Designing a minibinder against urease accessory protein UreE

The target is urease accessory protein UreE from Alphaproteobacteria.

Target sequence: MSAPRLIARHYHGHPHDESPRDCVVLDYDARFLRRKVLTCESGERLLVDLSHTTSLDHDGVLLLEGGGEIRVVAAPEPLLEVTADHLPRMAWHIGNRHTPCQIEASRLLIQRDHVIRAMLEQLGAQLREVEEPFTPEGGAYGHGRTHAHEHGHTNHHGQHHDHADHGHSHDHSHDQ

Starting binder sequence: SKLEELKRIIRKNEKLYEKLKEEFEKRGFVGQDPEKNPDFALDQFLFDVRKYAKYSPVFYEMYKILKKKGFKFIQ

The two are predicted to dock like this:
């Protein structure tokens, strides 16, 4: 790999300029990083070297040394579209499993997961495979990621009281 | 600390970890050696180990070890 020509050491959640120097197109999982070499849309190599691990949002910017901004663009990615008569109830079950969820007026979007799909179908939801940008809801106090829920330890009929509510029994990401 | 526990796991699984470092480098990651990098980001490491476990047996083996040892992962 060729050495990166661009370096960004700071991130800002909103653009300063209407004309970014370049952009990076990243799916949801790729938008959580601290230190990584990315390839911009122009083909230029960008070293991202942030002071701490950061969730990079769609339309956020990486601030270049020497001036200018690199726009973060959410890539289309494989998702499940969830619709249901009782949509808020579906969102509650998804949140109870700490699953990132994009909440819209008439649908939810989640990353593809066969266990979550089966649960939602059992609850009466309709699921459809789509490819779209994913901008799920942030954490309780702003933009942040939660700890992943381990599927083998989740009980569908007993509310798992340690994961959906951060009165939780274990380590939490908000410790940052 | 979880960082010290990770270091012990790495020392016990040196061949797996060397393969893991190669996989990280191929994907553009920097600073993935907690012994050598004082700014090592454990949360980033755990996130990416879980993320790439679907696509790589090397990441999957490390993921299994860490999960068995009680590590928590961000998503």
């Amino acid at each position: 790999m060729s050495a990166p020509r661009l370096i960004a050491r700071h991130y800002h959640g909103h653009p300063h300029d209407e004309s970014p120097r370049d952009c990076v197109v990243l799916d949801y999982d790729a938008r959580f990083l601290r230190r990584k070499v990315l390839t911009c849309e122009s083909g230029e190599r960008l070293l991202v070297d942030l002071s701490h691990t950061t969730s990079l949002d769609h339309d956020g910017v990486l601030l270049l040394e020497g001036g200018g901004e690199i726009r973060v663009v959410a890539a289309p990615e494989p998702l499940l579209e969830v619709t249901a008569d009782h949509l808020p109830r579906m969102a509650w079950h998804i949140g109870n499993r700490h699953t990132p969820c994009q909440i819209e007026a008439s649908r939810l979007l989640i990353q593809r997961d066969h266990v979550i799909r089966a649960m939602l179908e059992q609850l009466g939801a309709q699921l459809r495979e789509v490819e779209e940008p994913f901008t799920p809801e942030g954490g309780a106090y702003g933009h942040g990621r939660t700890h992943a829920h381990e599927h083998g330890h989740t009980n569908h009929h007993g509310q798992h009281h340690d994961h959906a509510d951060h009165g939780h029994s274990h380590d939490h990401s908000h410790d940052q | 600390s979880k960082l010290e526990e990770l270091k012990r796991i790495i020392r016990k699984n040196e061949k797996l970890y060397e393969k893991l470092k190669e996989e990280f480098e191929k994907r553009g990651f920097v600073g993935q050696d907690p012994e050598k990098n004082p700014d090592f980001a454990l949360d980033q490491f755990l996130f990416d180990v879980r993320k790439y476990a679907k696509y790589s047996p090397v990441f999957y083996e490390m993921y299994k070890i860490l999960k068995k040892k009680g590590f928590k992962f961000i998503q």

All structures and binding effects described here are computed rather than measured.

The first trial makes the change Q44I in the binder's third helix. Q44 hydrogen-bonds to the backbone of target F32, L33 and R34 and rests against L33 and T53. The mutant should bind far less tightly than the starting design. It cannot be placed on the target with confidence, probably because isoleucine has no polar group to replace the glutamine's amide.

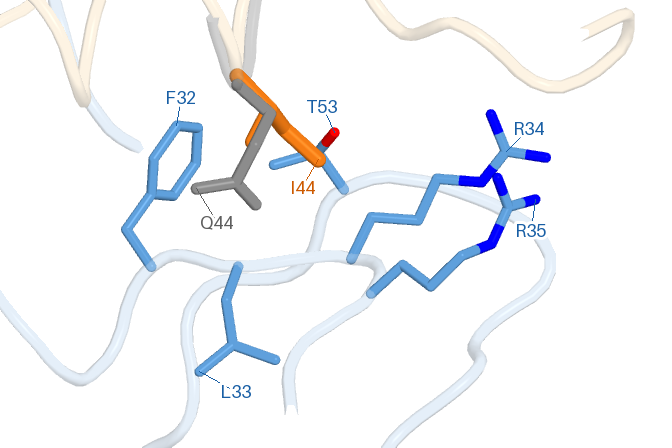
Q44I overlaid on the starting pose near target F32, L33, R34 and T53, with the old side chain gray, the new one orange and target residues blue. Here and below, any dashes link polar atoms that lie close in one sampled model; the discussion ignores those that don't recur across predictions.

Next comes Q32M, at a binder loop position with no steady target contact. This variant is predicted to perform better than the starting design, and M32 is kept. The methionine makes no steady contact either, but the binder shifts, adding backbone hydrogen bonds from its V30 to target R35 and from its F73 to target H147. The benefit seems indirect, perhaps through the shape of the loop.

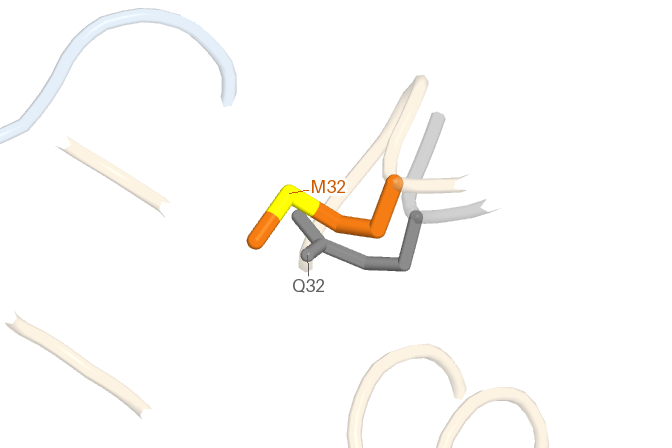
Q32M, with no target residue near enough to be drawn.

G28D changes a loop glycine whose backbone hydrogen-bonds to that of target V37. Predicted engagement is comparable to the best design so far, so glycine stays. The aspartate keeps the bond, leans on V37 and forms a salt bridge with target R45. The contacts don't explain why this brings no gain.

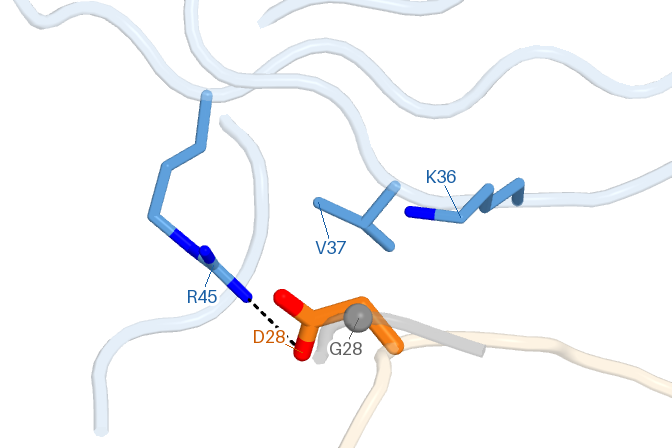
G28D beside target K36, V37 and R45.

F73I and Q75N together alter the binder's tail. F73, in a strand, makes backbone hydrogen bonds to target H147 and A148. Q75 bonds to the backbone of target H98 and T146 and lies against P100 and A148. The mutant should bind less tightly than the best design so far. Both new residues only graze the target, and binder I74 loses target R145. Asparagine may be too short, or isoleucine may seat the strand differently; this trial cannot separate the two.

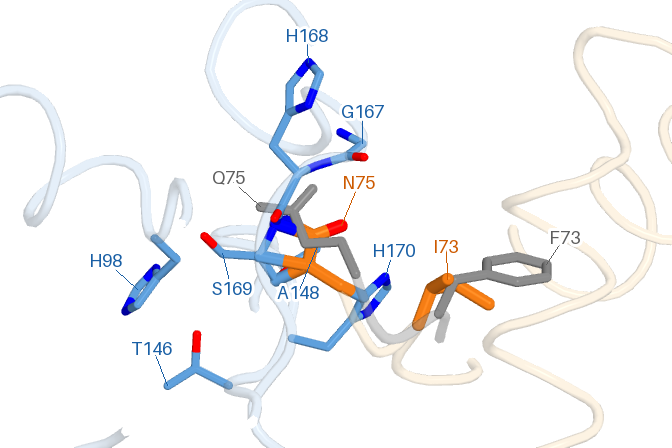
F73I and Q75N near target H98, T146, A148 and S169.

D39S replaces a loop aspartate that forms salt bridges with target R34 and R35, and also packs against R34 and bonds to it through the backbone. The variant is expected to perform worse than the best design so far. Serine retains only the backbone bond, and binder V30, Q44 and K51 each lose a contact. The negative charge probably anchors this loop on the arginine pair.

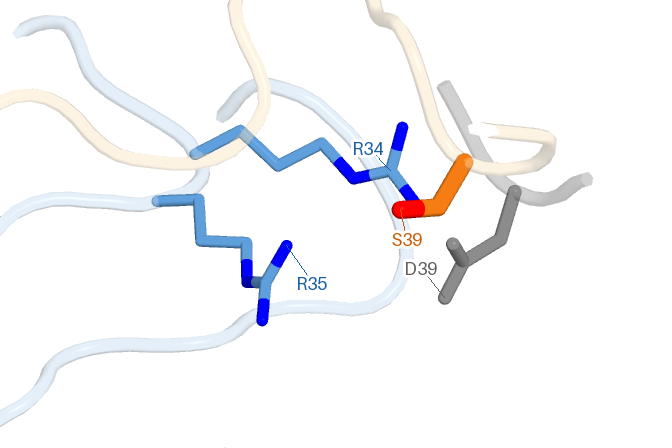
D39S with target R34 and R35.

D39H puts histidine in place of the same arginine-bridging aspartate. Modelled engagement falls far below that of the best design so far. Again only the backbone bond to target R34 survives. Like serine, histidine lacks the negative charge, and its bulkier ring may be harder to accommodate.

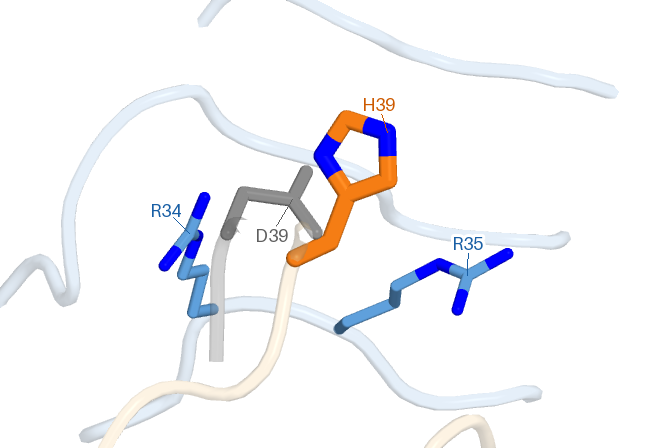
D39H with target R34 and R35.

The next trial combines V30I and Q44R. V30, in a loop, pairs its backbone with that of target R35, while Q44 bonds to the backbone of target L33 and R34. The mutant should bind much more weakly than the best design so far. No reliable binding arrangement emerges. An arginine close to target R34 and R35 could be repelled, though V30I may contribute too.

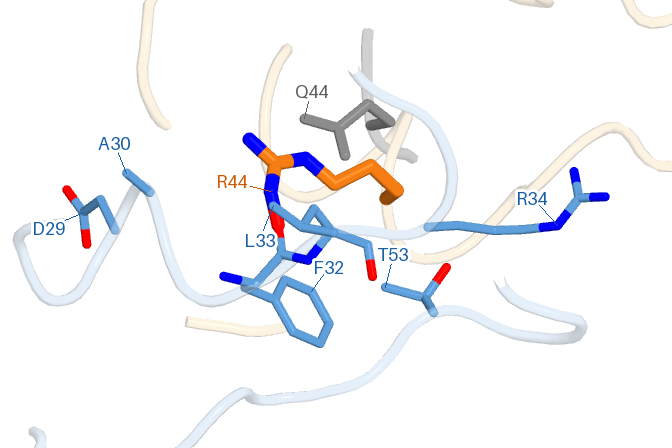
Q44R among target F32, L33, R34 and T53.

F29W comes with I74K. The loop residue F29 lies against target K36, and the strand residue I74 against target F32, R145 and H147. The variant is predicted to perform worse than the best design so far. Tryptophan keeps K36 and adds target L33, but lysine holds only R145, and binder F73 loses its bond to H147. Trading a hydrophobic side chain for a positive one beside an arginine is a plausible cause, although neither change is tested alone.

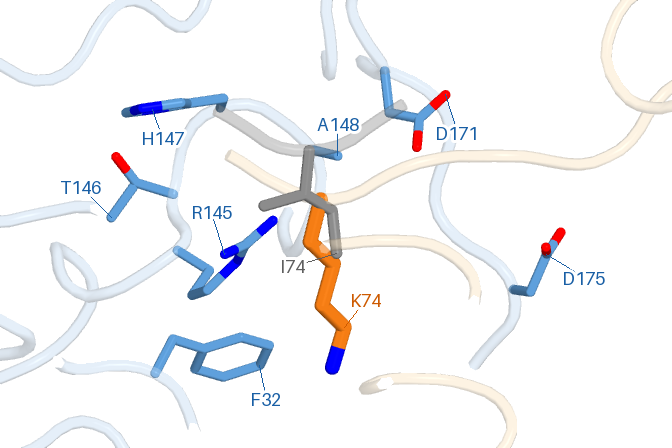
I74K near target F32, R145 and H147.

E4S and F29Y change a first-helix residue with no steady target contact and the ring that rests on target K36. Computed engagement improves on the best design so far, and both changes are carried forward. S4 makes no steady contact, Y29 still rests on K36, and binder Q44 now packs against target R34. Tyrosine preserves a flat surface for the lysine's hydrocarbon chain, but the contacts don't reveal which change helps.

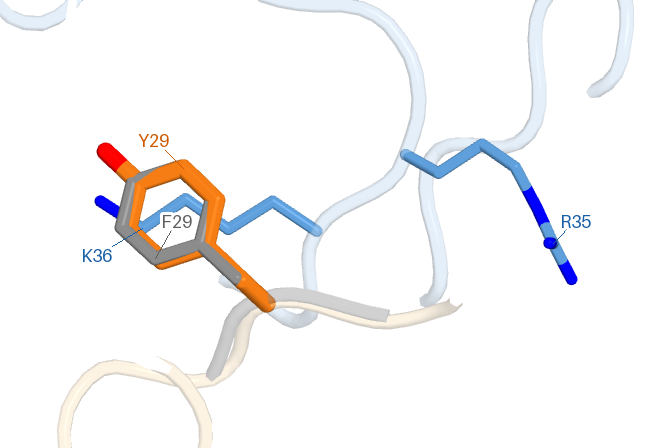
F29Y beside target R35 and K36.

D43E and Q44E alter neighbors in the third helix. D43 touches and hydrogen-bonds to target T53, while Q44 packs against target L33 and R34 and bonds to the backbone of R34 and R35. The mutant should bind less tightly than the best design so far. E43 only brushes target F32 and T53, and E44 keeps the glutamine's contacts. Either the lost bond to T53 or the new charge at position 44 could be responsible.

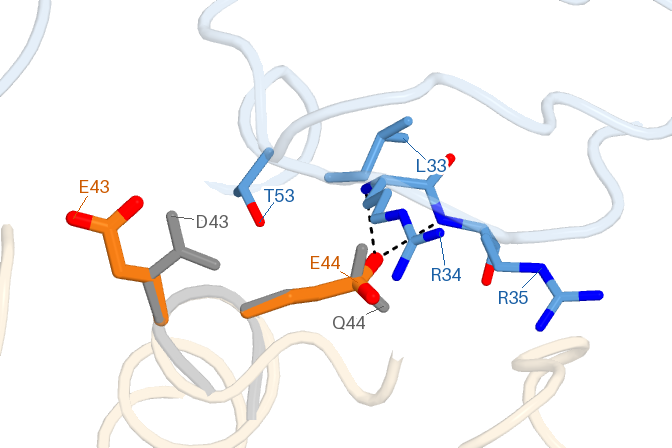
D43E and Q44E near target L33, R34, R35 and T53, with the earlier binder overlaid on the new pose.

G31S and F73T replace a loop glycine that grazes target R35 and a strand residue that now only grazes target H147. The variant is expected to perform far worse than the best design so far. Yet S31 hydrogen-bonds to R35 and T73 pairs with the backbone of target A148, although binder V30 loses its bond to R35. The contacts hardly explain so large a drop; the binder may need the glycine's flexibility or the ring's bulk to hold its shape.

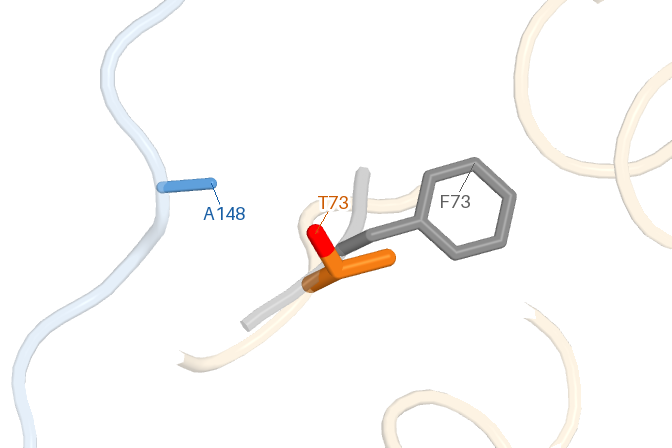
F73T beside target A148.

I74Q changes only the isoleucine lying against target F32 and R145. Predicted engagement is reduced relative to the best design so far. Glutamine stays on R145 and bonds to its backbone, but leaves F32, just as lysine did. This suggests that hydrophobic contact with F32 is worth more here than an added hydrogen bond.

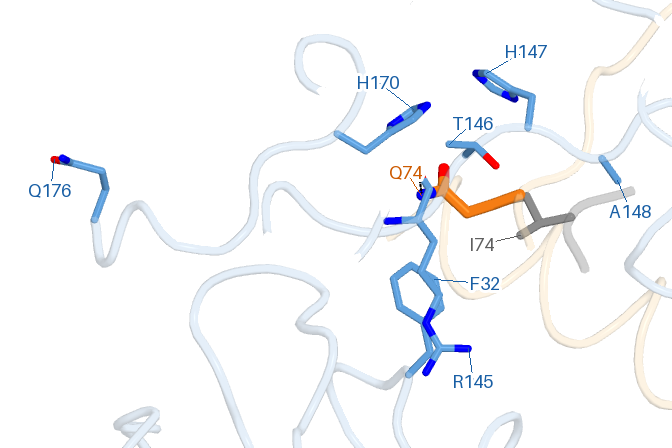
I74Q near target F32, R145 and H147.

Y29R and F47L replace two aromatic residues: Y29 on target K36, and F47, in the third helix, on target D29 and F32. The mutant should bind far more weakly than the best design so far. Its position on the target becomes uncertain. Arginine brings positive charge toward a lysine, and leucine offers F32 less surface, so either could be at fault.

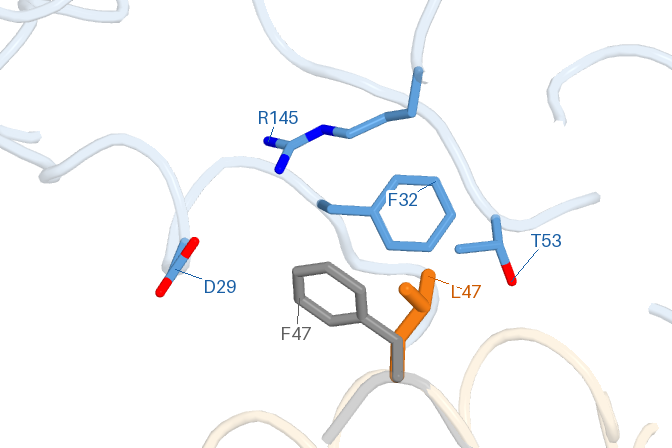
F47L overlaid on the earlier pose near target D29, F32, T53 and R145.

F40I and K72A change a loop residue that lightly touches target R34 and a strand residue with no steady target contact. The variant is predicted to perform much worse than the best design so far. Neither replacement makes steady contact, binder V30 loses its bond to target R35, and binder D39 stops packing against R34. Possibly F40 supports the loop carrying D39, but the pair leaves this unresolved.

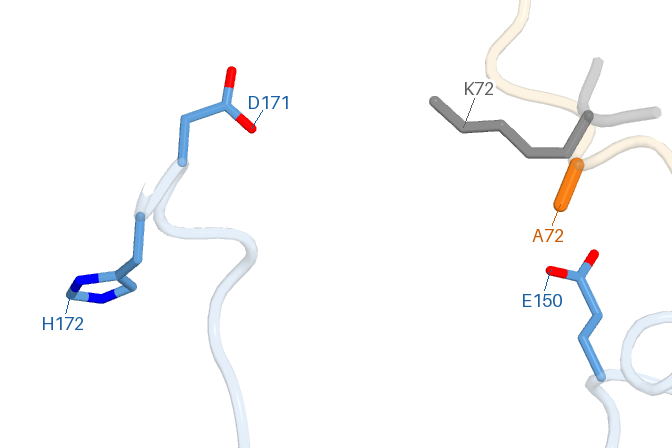
K72A near target E150, D171 and H172.

D43E returns, now with L46I, also in the third helix. D43 touches and hydrogen-bonds to target T53, whereas L46 has no steady target contact. Modelled engagement is improved over the best design so far, and both changes are kept. The longer E43 gives up the hydrogen bond but packs against target F32 as well as T53, while I46 makes no steady contact. Binder Q44 gains a backbone bond to T53 and binder K72 meets target H147, though binder V30, D39 and K51 each lose a contact. Glutamate evidently can work at position 43, which casts suspicion on Q44E in the earlier pairing, but L46I may share the credit here.

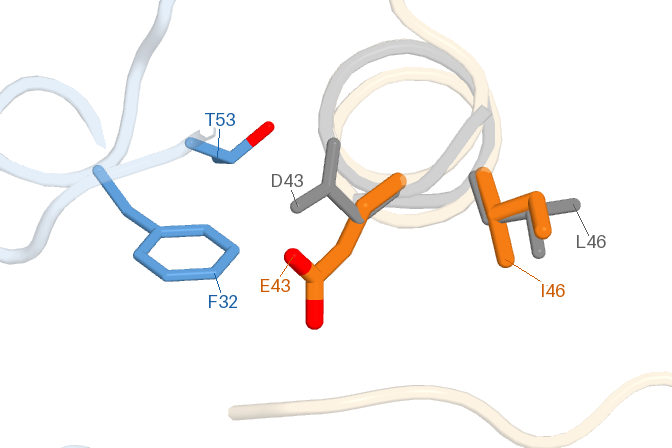
D43E and L46I with target F32 and T53, the earlier binder overlaid on the new pose.

A41R and E43A alter a loop alanine that sits against target R34 and the glutamate on target F32 and T53. The mutant should bind far less tightly than the best design so far. No dependable placement is found. Arginine could crowd and repel R34, while alanine probably cannot span F32 and T53.

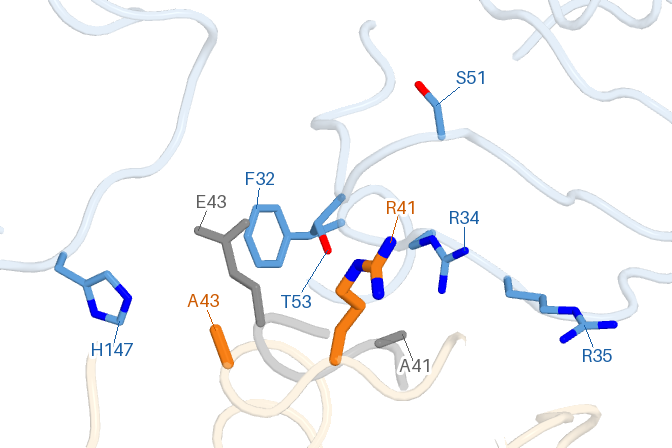
A41R and E43A near target F32, R34, R35 and T53.

Q44E is now tried alone. Q44 packs against target L33 and R34, bonds to the backbone of R34 and R35, and uses its own backbone to bond to T53. The variant is expected to perform far worse than the best design so far. Glutamate keeps the packing and the R34 bond but loses the bonds to R35 and T53, and binder E43 leaves target F32. Although nearly the same shape as glutamine, it cannot donate a side-chain hydrogen bond to a backbone carbonyl, which likely matters more than attraction to nearby arginines.

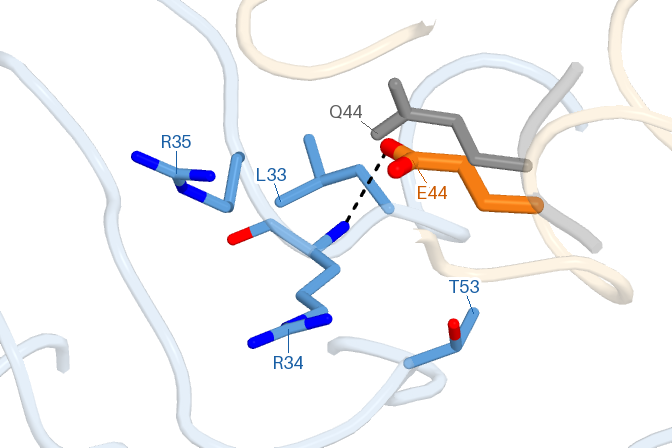
Q44E with target L33, R34, R35 and T53.

The best design overall carries E4S, F29Y, Q32M, D43E and L46I. It is predicted to bind far better than the starting design, with a confidently modelled interface.

Final binder sequence: SKLSELKRIIRKNEKLYEKLKEEFEKRGYVGMDPEKNPDFALEQFIFDVRKYAKYSPVFYEMYKILKKKGFKFIQ

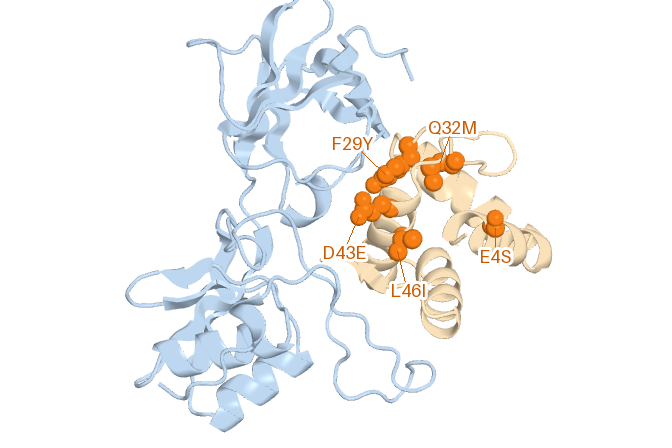
The final complex, with the target pale blue, the binder pale orange and the changed side chains as orange spheres.

The predictions favor a binder that grips the target from F32 to V37. Position 44 prefers glutamine, whose amide meets the target's backbone, and position 39 an aspartate for target R34 and R35. The favored design also has an aromatic ring at 29 against target K36, a small A41 against target R34, and E43, F47 and a hydrophobic I74 around target F32. Binder G28 pairs with the backbone of target V37. In the tail, F73 and Q75 pair with the backbone of target A148 and T146, and Q75 also reaches H98 and P100.

The models argue against removing the charge at 39, replacing the amide at 44 or making 74 polar. More tentatively, since the evidence comes from paired changes, they disfavor adding positive charge near target R34, R35 and K36, and giving up the rings at 40, 47 and 73. Extra polar contacts do not guarantee a predicted gain, while a residue with no steady target contact, such as M32, can bring one.